# Nanobody variants against a Sulfolobaceae 5'-deoxynucleotidase

The target is a 5'-deoxynucleotidase from Sulfolobaceae: MSLERVIIGCKNLVRTGWMQRGVPPSIGETVSQHSWEAAVLAYYLASKLKEKGVKINPERASVIALFHDVAESLLGDLPKWASERIEEKEEIELEAIKELGLDVELFIEYKEMKSLEGKIAKLCDRLSTYMQAKRYAKLGYDVSEIIKTYEKEIENLMKDEKLSLIINEINNLIKNING

The starting nanobody, numbered sequentially like the target: EVQLVESGGGLVQPGGSLRLSCAASGRTDDINAMAWYRQAPGKGRELVAGIVYEVNTNYADSVKGRFTISRDNAKNTLYLQMNSLRPEDTAVYYCAAAVRLLGDDDLFDESNMDYWGQGTLVTVSS

Folding the sequences together gives this model.
Amino acid sequence: MSLERVIIGCKNLVRTGWMQRGVPPSIGETVSQHSWEAAVLAYYLASKLKEKGVKINPERASVIALFHDVAESLLGDLPKWASERIEEKEEIELEAIKELGLDVELFIEYKEMKSLEGKIAKLCDRLSTYMQAKRYAKLGYDVSEIIKTYEKEIENLMKDEKLSLIINEINNLIKNING
Amino acid sequence: EVQLVESGGGLVQPGGSLRLSCAASGRTDDINAMAWYRQAPGKGRELVAGIVYEVNTNYADSVKGRFTISRDNAKNTLYLQMNSLRPEDTAVYYCAAAVRLLGDDDLFDESNMDYWGQGTLVTVSS
Repeated sequence: MSLERVIIGCKNLVRTGWMQRGVPPSIGETVSQHSWEAAVLAYYLASKLKEKGVKINPERASVIALFHDVAESLLGDLPKWASERIEEKEEIELEAIKELGLDVELFIEYKEMKSLEGKIAKLCDRLSTYMQAKRYAKLGYDVSEIIKTYEKEIENLMKDEKLSLIINEINNLIKNING
Repeated sequence: EVQLVESGGGLVQPGGSLRLSCAASGRTDDINAMAWYRQAPGKGRELVAGIVYEVNTNYADSVKGRFTISRDNAKNTLYLQMNSLRPEDTAVYYCAAAVRLLGDDDLFDESNMDYWGQGTLVTVSS
């Protein structure tokens, strides 16, 4: 499996959740666009935690976020409804990552959230989707259910004592989505 | 569905100390942030201190180093320890709570608070 196939797969795969809410594919966010944003957010917010004295590796957090969805280059972007009904999904994701020749530990760290880097990568994945939903809402698309769902998920993740330290930075990012 | 009841206000001399409490009851599981606000006579209500969960605190510059906010989730109680009190600290102090953490506004903007107490008067006077 070549790296080119991974890159092209992620660049051309439009995220299904937006299309299910009426966003046409021509303006749909791709997996690579989402992954890039999540990685940028992870680096930025992890750096803010480090400035506050928290022991964290912003580079590691960013790389975990960048690669978190690479299995979708083989699987496609399964909508949440389907994902919840496929018991073997995580096993299939791990198999896909191995066939792509990529480090399974990045994915495991993201999924299991045992490290602070993995936790912030998960937070930034959710935050990226939340922010994109807010952008689509400003364009008139009905994405209110996605906004509500991801708001709750982010708030649950923010119950982590260390992640809660950057709530003001997160709200400033959200505030700046003014169009 | 959430009730907030403040206590501990009173008359104190300058340089003195006072401890405010705010007991929360009802559906307290969804409360993510709590804060103390104050309103002096003829003035607008202002943030004194806020706390996210039990540890992440925010203080107005005028009270930094003198006031300490804390929260005991097991007792559903918010505290404000006020030391080195000054006459300008005279105000009605309000407890507030928020369910939501995310939004366009600052977390401790008054408009983001979902529940408010009735207030307790603190008077700092010779």

All structures and binding effects described here are computed rather than measured, and however plausible, they remain predictions.

## Asp104Leu

Asp104, in the binder's CDR3 loop, only grazes target Ile174 and Lys175. With leucine here, predicted binding is essentially unchanged. The Leu104 backbone hydrogen-bonds to target Asn171, but binder Leu101 loses its packing against target Glu155, possibly offsetting the gain. The starting design remains the reference.

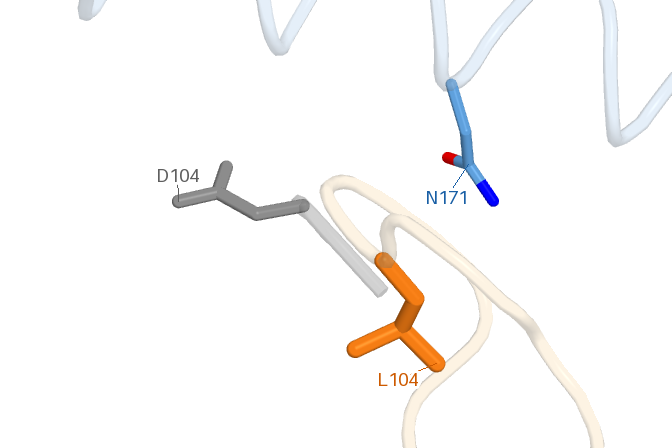
Asp104Leu near target Asn171, with the old binder overlaid on the new pose, the old side chain gray, the new one orange and target residues blue. The close-ups each come from a single predicted structure, whose polar contacts are dashed; a bond that most other predictions lack is treated as absent in the text.

## Asp104Ile

The same loosely engaged aspartate becomes isoleucine. This variant also matches the reference in silico and is set aside. It makes the same exchange of contacts as leucine, suggesting that hydrophobicity here adds little in this background.

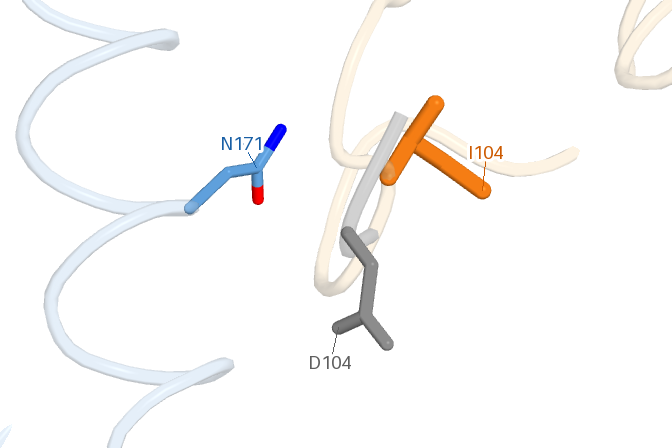
Asp104Ile near target Asn171, with the old binder overlaid on the new pose.

## Tyr53Arg

Tyr53 in CDR2 rests against target Lys159 and hydrogen-bonds to the backbone of target Glu155. Arginine leaves predicted binding about level and is not retained. It keeps the Lys159 contact without the hydrogen bond, and binder Asn56 stops packing against target Ser164. Neither lost interaction appears essential.

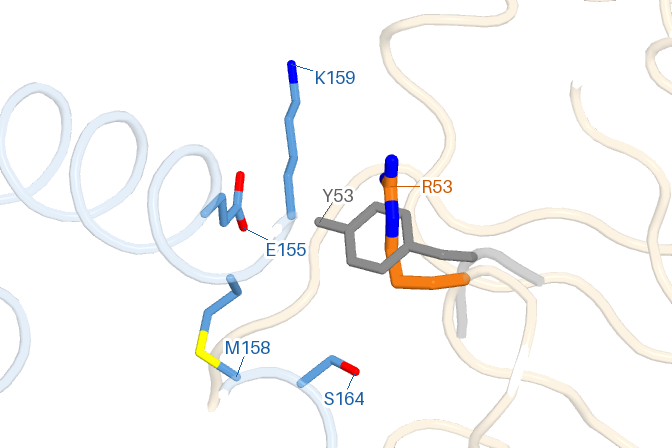
Tyr53Arg with target Glu155, Met158, Lys159 and Ser164.

## Val55Leu

Val55 in CDR2 lies against target Glu161. The leucine variant outperforms the starting design in silico and becomes the reference. Leu55 has the same partner, so the contacts alone do not explain the gain, though its longer side chain may fit better.

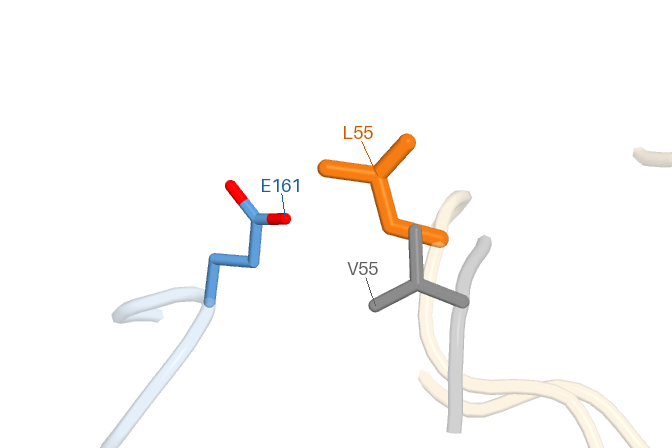
Val55Leu beside target Glu161.

## Leu107Phe

In the reference, CDR3 Leu107 contacts target Ile167, and its backbone hydrogen-bonds to target Asn168. Predicted binding is far weaker with phenylalanine, so leucine stays. The variant cannot be placed reliably on the target; the rigid ring may be too bulky beside Ile167.

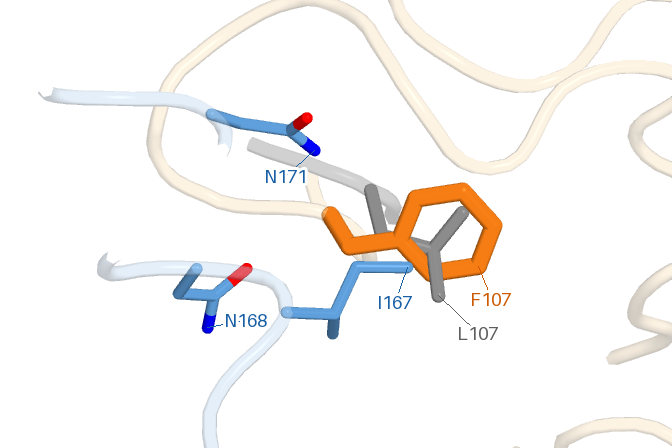
Leu107Phe with target Ile167, Asn168 and Asn171.

## Leu101His

Leu101 in CDR3 sits against target Glu155 and Ile167, while its backbone hydrogen-bonds to target Glu155 and Asn171. The histidine variant underperforms severely in silico and is dropped. No dependable complex emerges, perhaps because a polar ring suits the hydrophobic surface of Ile167 poorly.

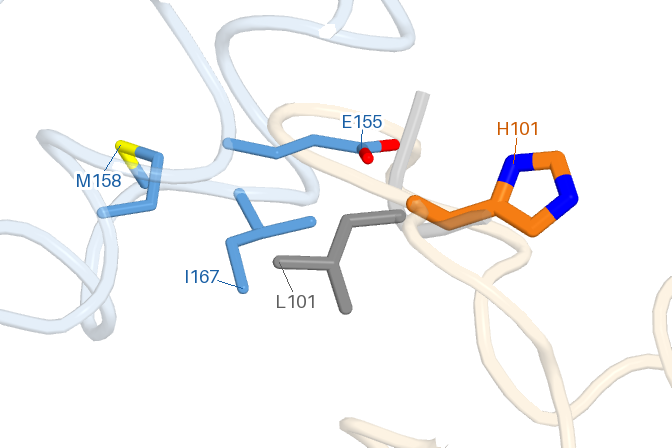
Leu101His overlaid on the earlier pose, with target Glu155, Met158 and Ile167.

## Tyr53Thr

Binder Tyr53 now has only target Lys159 as a packing partner. With threonine, predicted binding is stronger, and the mutation is carried forward. Thr53 instead meets target Glu161 and Ser164, hydrogen-bonding to the serine, which suggests that a short hydroxyl-bearing side chain fits here.

Its neighbors adjust too. Binder Leu55 gains target Lys162, and binder Glu54 approaches the like-charged Glu161. Binder Asn56 now bonds to the Ser164 backbone, giving up bonds to that side chain and the Glu161 backbone, as well as contact with target Leu165.

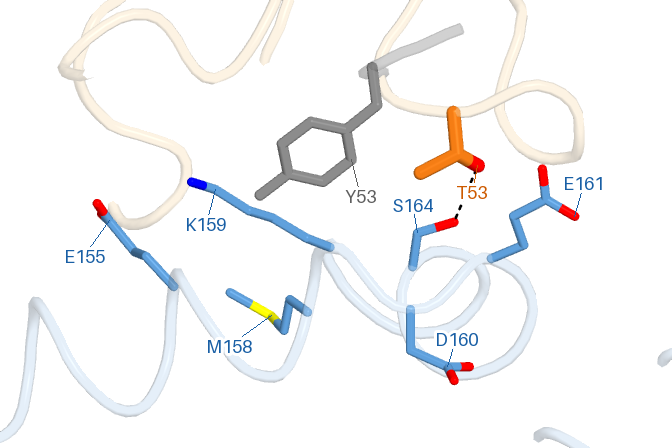
Tyr53Thr with target residues including Lys159, Glu161 and Ser164.

## Asn56Met

Methionine replaces CDR2 Asn56, which hydrogen-bonds to the backbone of target Ser164. Predicted binding is much weaker, and the reference stands. The variant has no trustworthy bound arrangement, plausibly because methionine cannot reproduce the amide's hydrogen bond.

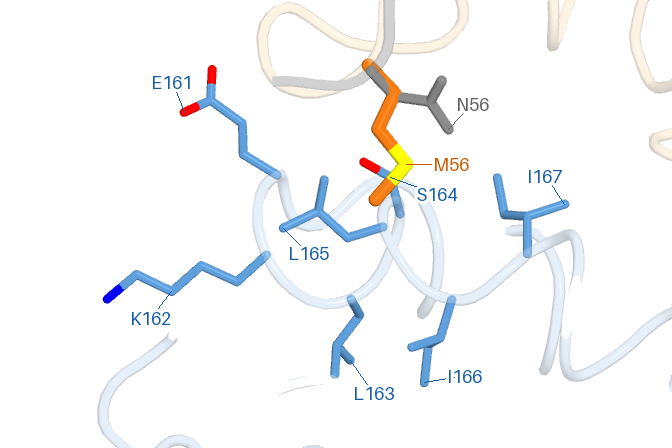
Asn56Met overlaid on the earlier pose, with target Glu161 through Ile167.

## Thr53His

Binder Thr53, which contacts target Glu161 and Ser164, becomes histidine. The variant underperforms in silico and is discarded. Like tyrosine and arginine, His53 leans on target Lys159. Binder Leu55 loses target Lys162, while binder Asn56 returns to target Leu165 and the Ser164 side chain. Losing the threonine-associated arrangement probably outweighs a regained backbone bond from binder Leu107 to target Asn168.

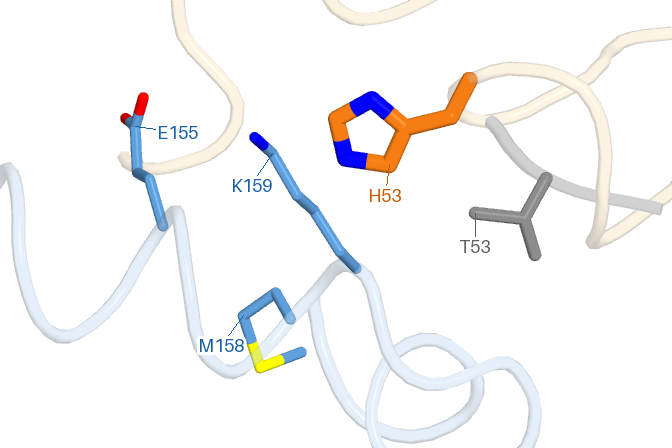
Thr53His with target Glu155, Met158 and Lys159, the old binder overlaid on the new pose.

## Leu102His

CDR3 Leu102 nestles among target Tyr130, Glu151, Ile154, Glu155, Met158 and Ile174, its backbone bonded to Glu155. Histidine makes predicted binding far weaker and is rejected. The resulting pose is too uncertain to interpret, but burying a polar ring in this largely hydrophobic pocket is likely costly.

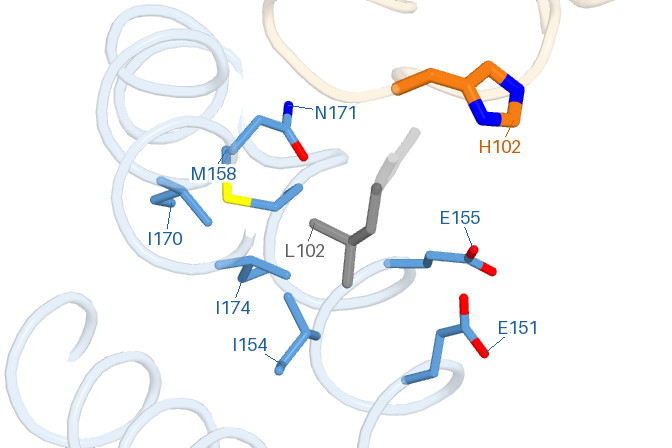
Leu102His among target residues including Ile154, Glu155, Met158 and Ile174.

## Thr53Ala

This mutation shortens binder Thr53, the partner of target Glu161 and Ser164. Predicted binding is weaker, so threonine stays. Ala53 merely skims target Met158 through Glu161 and Ser164. Binder Glu54 and Asn56 gain packing, but binder Val52 and Leu55 lose some, and Leu102 loses its backbone bond to target Glu155. Small size alone seems insufficient without threonine's hydroxyl and methyl groups.

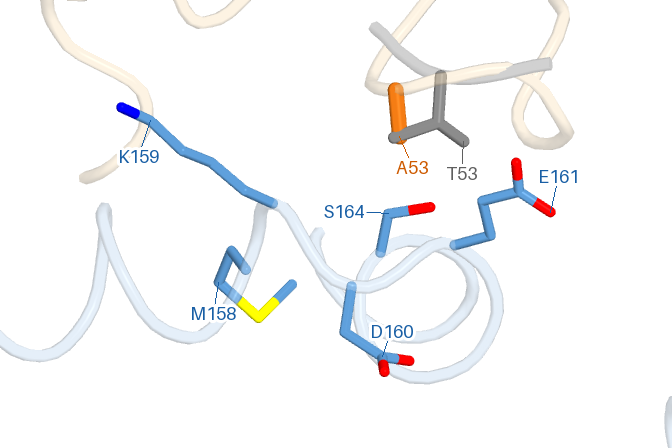
Thr53Ala with target Met158 through Glu161 and Ser164.

## Leu102Met

Methionine replaces binder Leu102 in the pocket around target Ile154 and Met158. The variant performs on a par with the reference in silico and is not adopted. Met102 preserves the backbone bond and all packing partners except target Ile174, consistent with a pocket that accepts flexible nonpolar side chains.

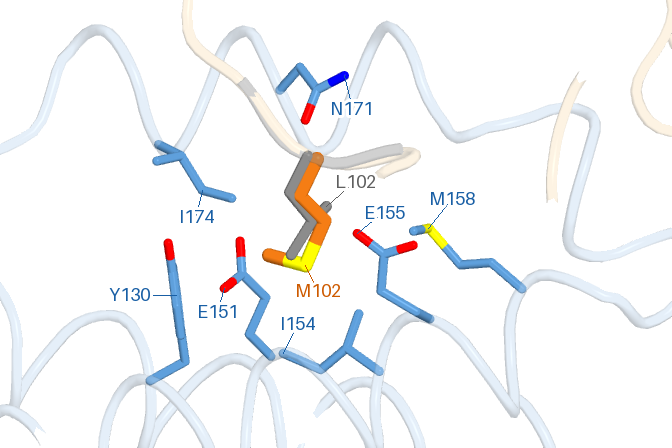
Leu102Met among target residues including Tyr130, Ile154, Met158 and Ile174.

## Glu54His

Glu54 in CDR2 lies near target Glu161, another negative residue. Predicted binding hardly shifts with histidine, and glutamate remains. His54 removes the like-charge pairing but makes only glancing contact with Glu161, so the repulsion probably costs little.

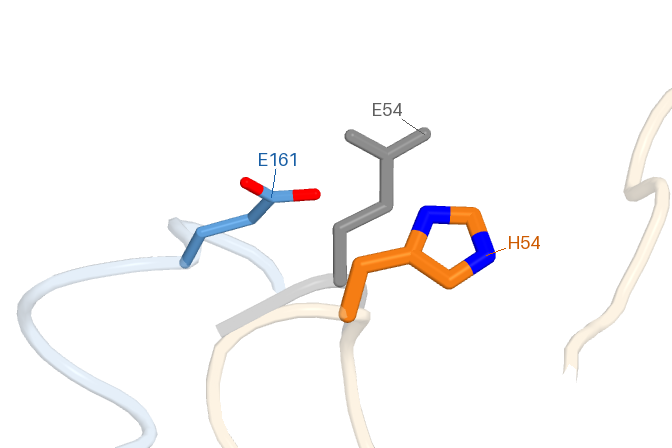
Glu54His beside target Glu161.

## Asn56Leu

Binder Asn56, bonded to the backbone of target Ser164, becomes the similarly sized leucine. In silico, the variant underperforms by a wide margin and is dropped. As with methionine, its placement is unresolved, pointing to a need for the polar amide.

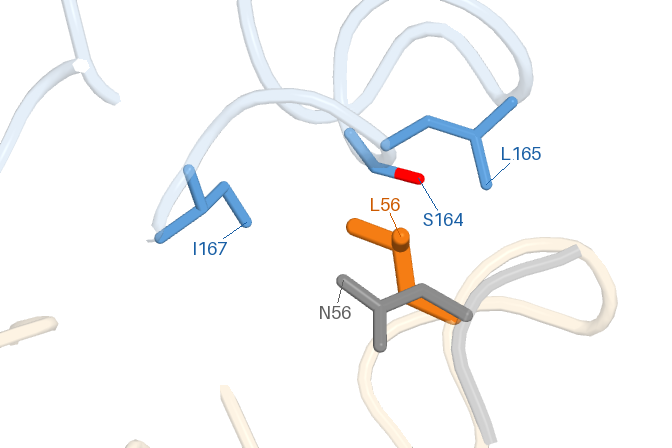
Asn56Leu overlaid on the earlier pose, with target Ser164, Leu165 and Ile167.

## Asn32Leu

Asn32 in CDR1 lightly brushes target Glu155 and Lys159. Leucine gives stronger predicted binding, and this variant becomes the reference. Leu32 settles against Glu155, probably using the nonpolar carbons that lie below the glutamate's charged tip.

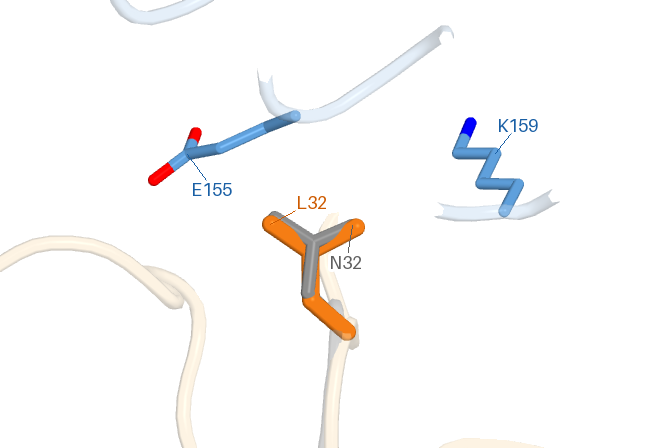
Asn32Leu with target Glu155 and Lys159.

## Asp104Leu in the Leu32, Thr53, Leu55 background

Binder Asp104, now in marginal contact with target Lys175 alone, again becomes leucine. The variant outperforms the reference in silico and replaces it. The backbone bond to target Asn171 forms as before, but binder Leu101 keeps its packing, and binder Glu54 is no longer close to target Glu161. These differences may explain why a previously neutral mutation now helps.

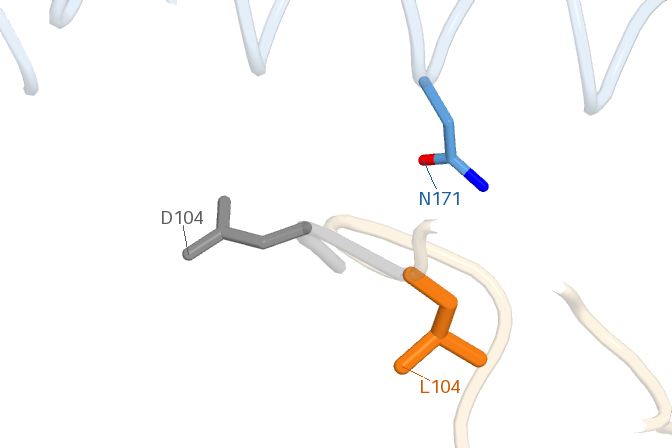
Asp104Leu beside target Asn171.

## Leu55Ile

Binder Leu55 spans target Glu161, Lys162 and Leu165. Predicted binding is weaker with isoleucine, which is not kept. Ile55 loses Lys162, perhaps because branching nearer the backbone limits its reach. Binder Thr53 and Asn56 gain packing, but binder Val52 and Leu101 lose some, and binder Glu54 again approaches Glu161.

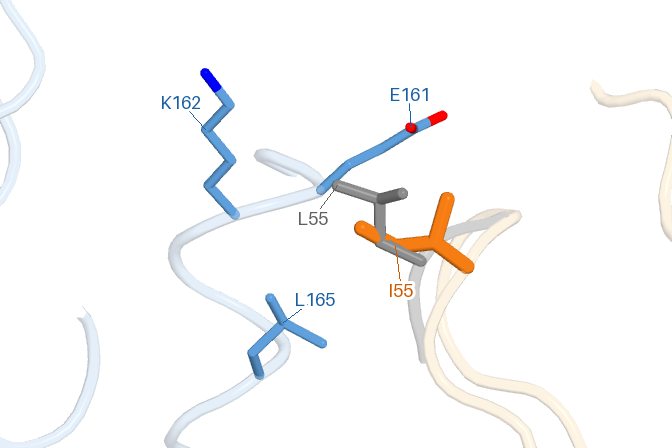
Leu55Ile with target Glu161, Lys162 and Leu165.

## Leu55Asn

Asparagine replaces the same leucine against target Glu161, Lys162 and Leu165. The variant underperforms in silico, leaving the reference in place. Asn55 retains Glu161 and Leu165 and adds hydrogen bonds to Glu161, but these apparently do not compensate for losing Lys162 and nonpolar surface.

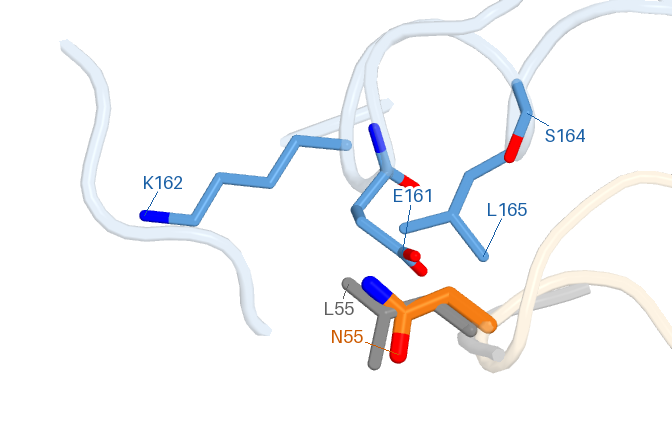
Leu55Asn with target Glu161, Lys162, Ser164 and Leu165.

## Asn32Leu, Tyr53Thr, Val55Leu and Asp104Leu combined

The best design carries these four mutations. Its predicted binding is far stronger than that of the start, and its interface is modelled with confidence.

Final sequence: EVQLVESGGGLVQPGGSLRLSCAASGRTDDILAMAWYRQAPGKGRELVAGIVTELNTNYADSVKGRFTISRDNAKNTLYLQMNSLRPEDTAVYYCAAAVRLLGLDDLFDESNMDYWGQGTLVTVSS

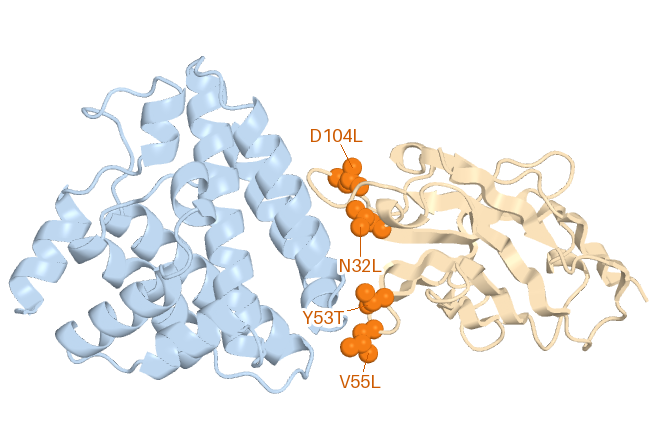
The final complex, with the target pale blue, the binder pale orange and side chains that differ from the start as orange spheres.

The predictions favor a CDR3 whose backbone at positions 101 to 104 hydrogen-bonds to target Glu155 and Asn171, while nonpolar side chains cover the helical surface around target Ile154, Met158, Ile167 and Ile174. Leucine suits binder positions 101, 102 and 107, with methionine tolerated at 102. Leucine also helps at 32 in CDR1, and at 104 once the other mutations are present.

In CDR2, the models prefer Thr53 and Asn56 for hydrogen bonding to target Ser164, and Leu55 for reaching across target Glu161, Lys162 and Leu165. They argue most strongly against histidine at binder positions 101 or 102, phenylalanine at 107 and nonpolar replacements at 56, and less sharply against the tested alternatives to Thr53 and Leu55.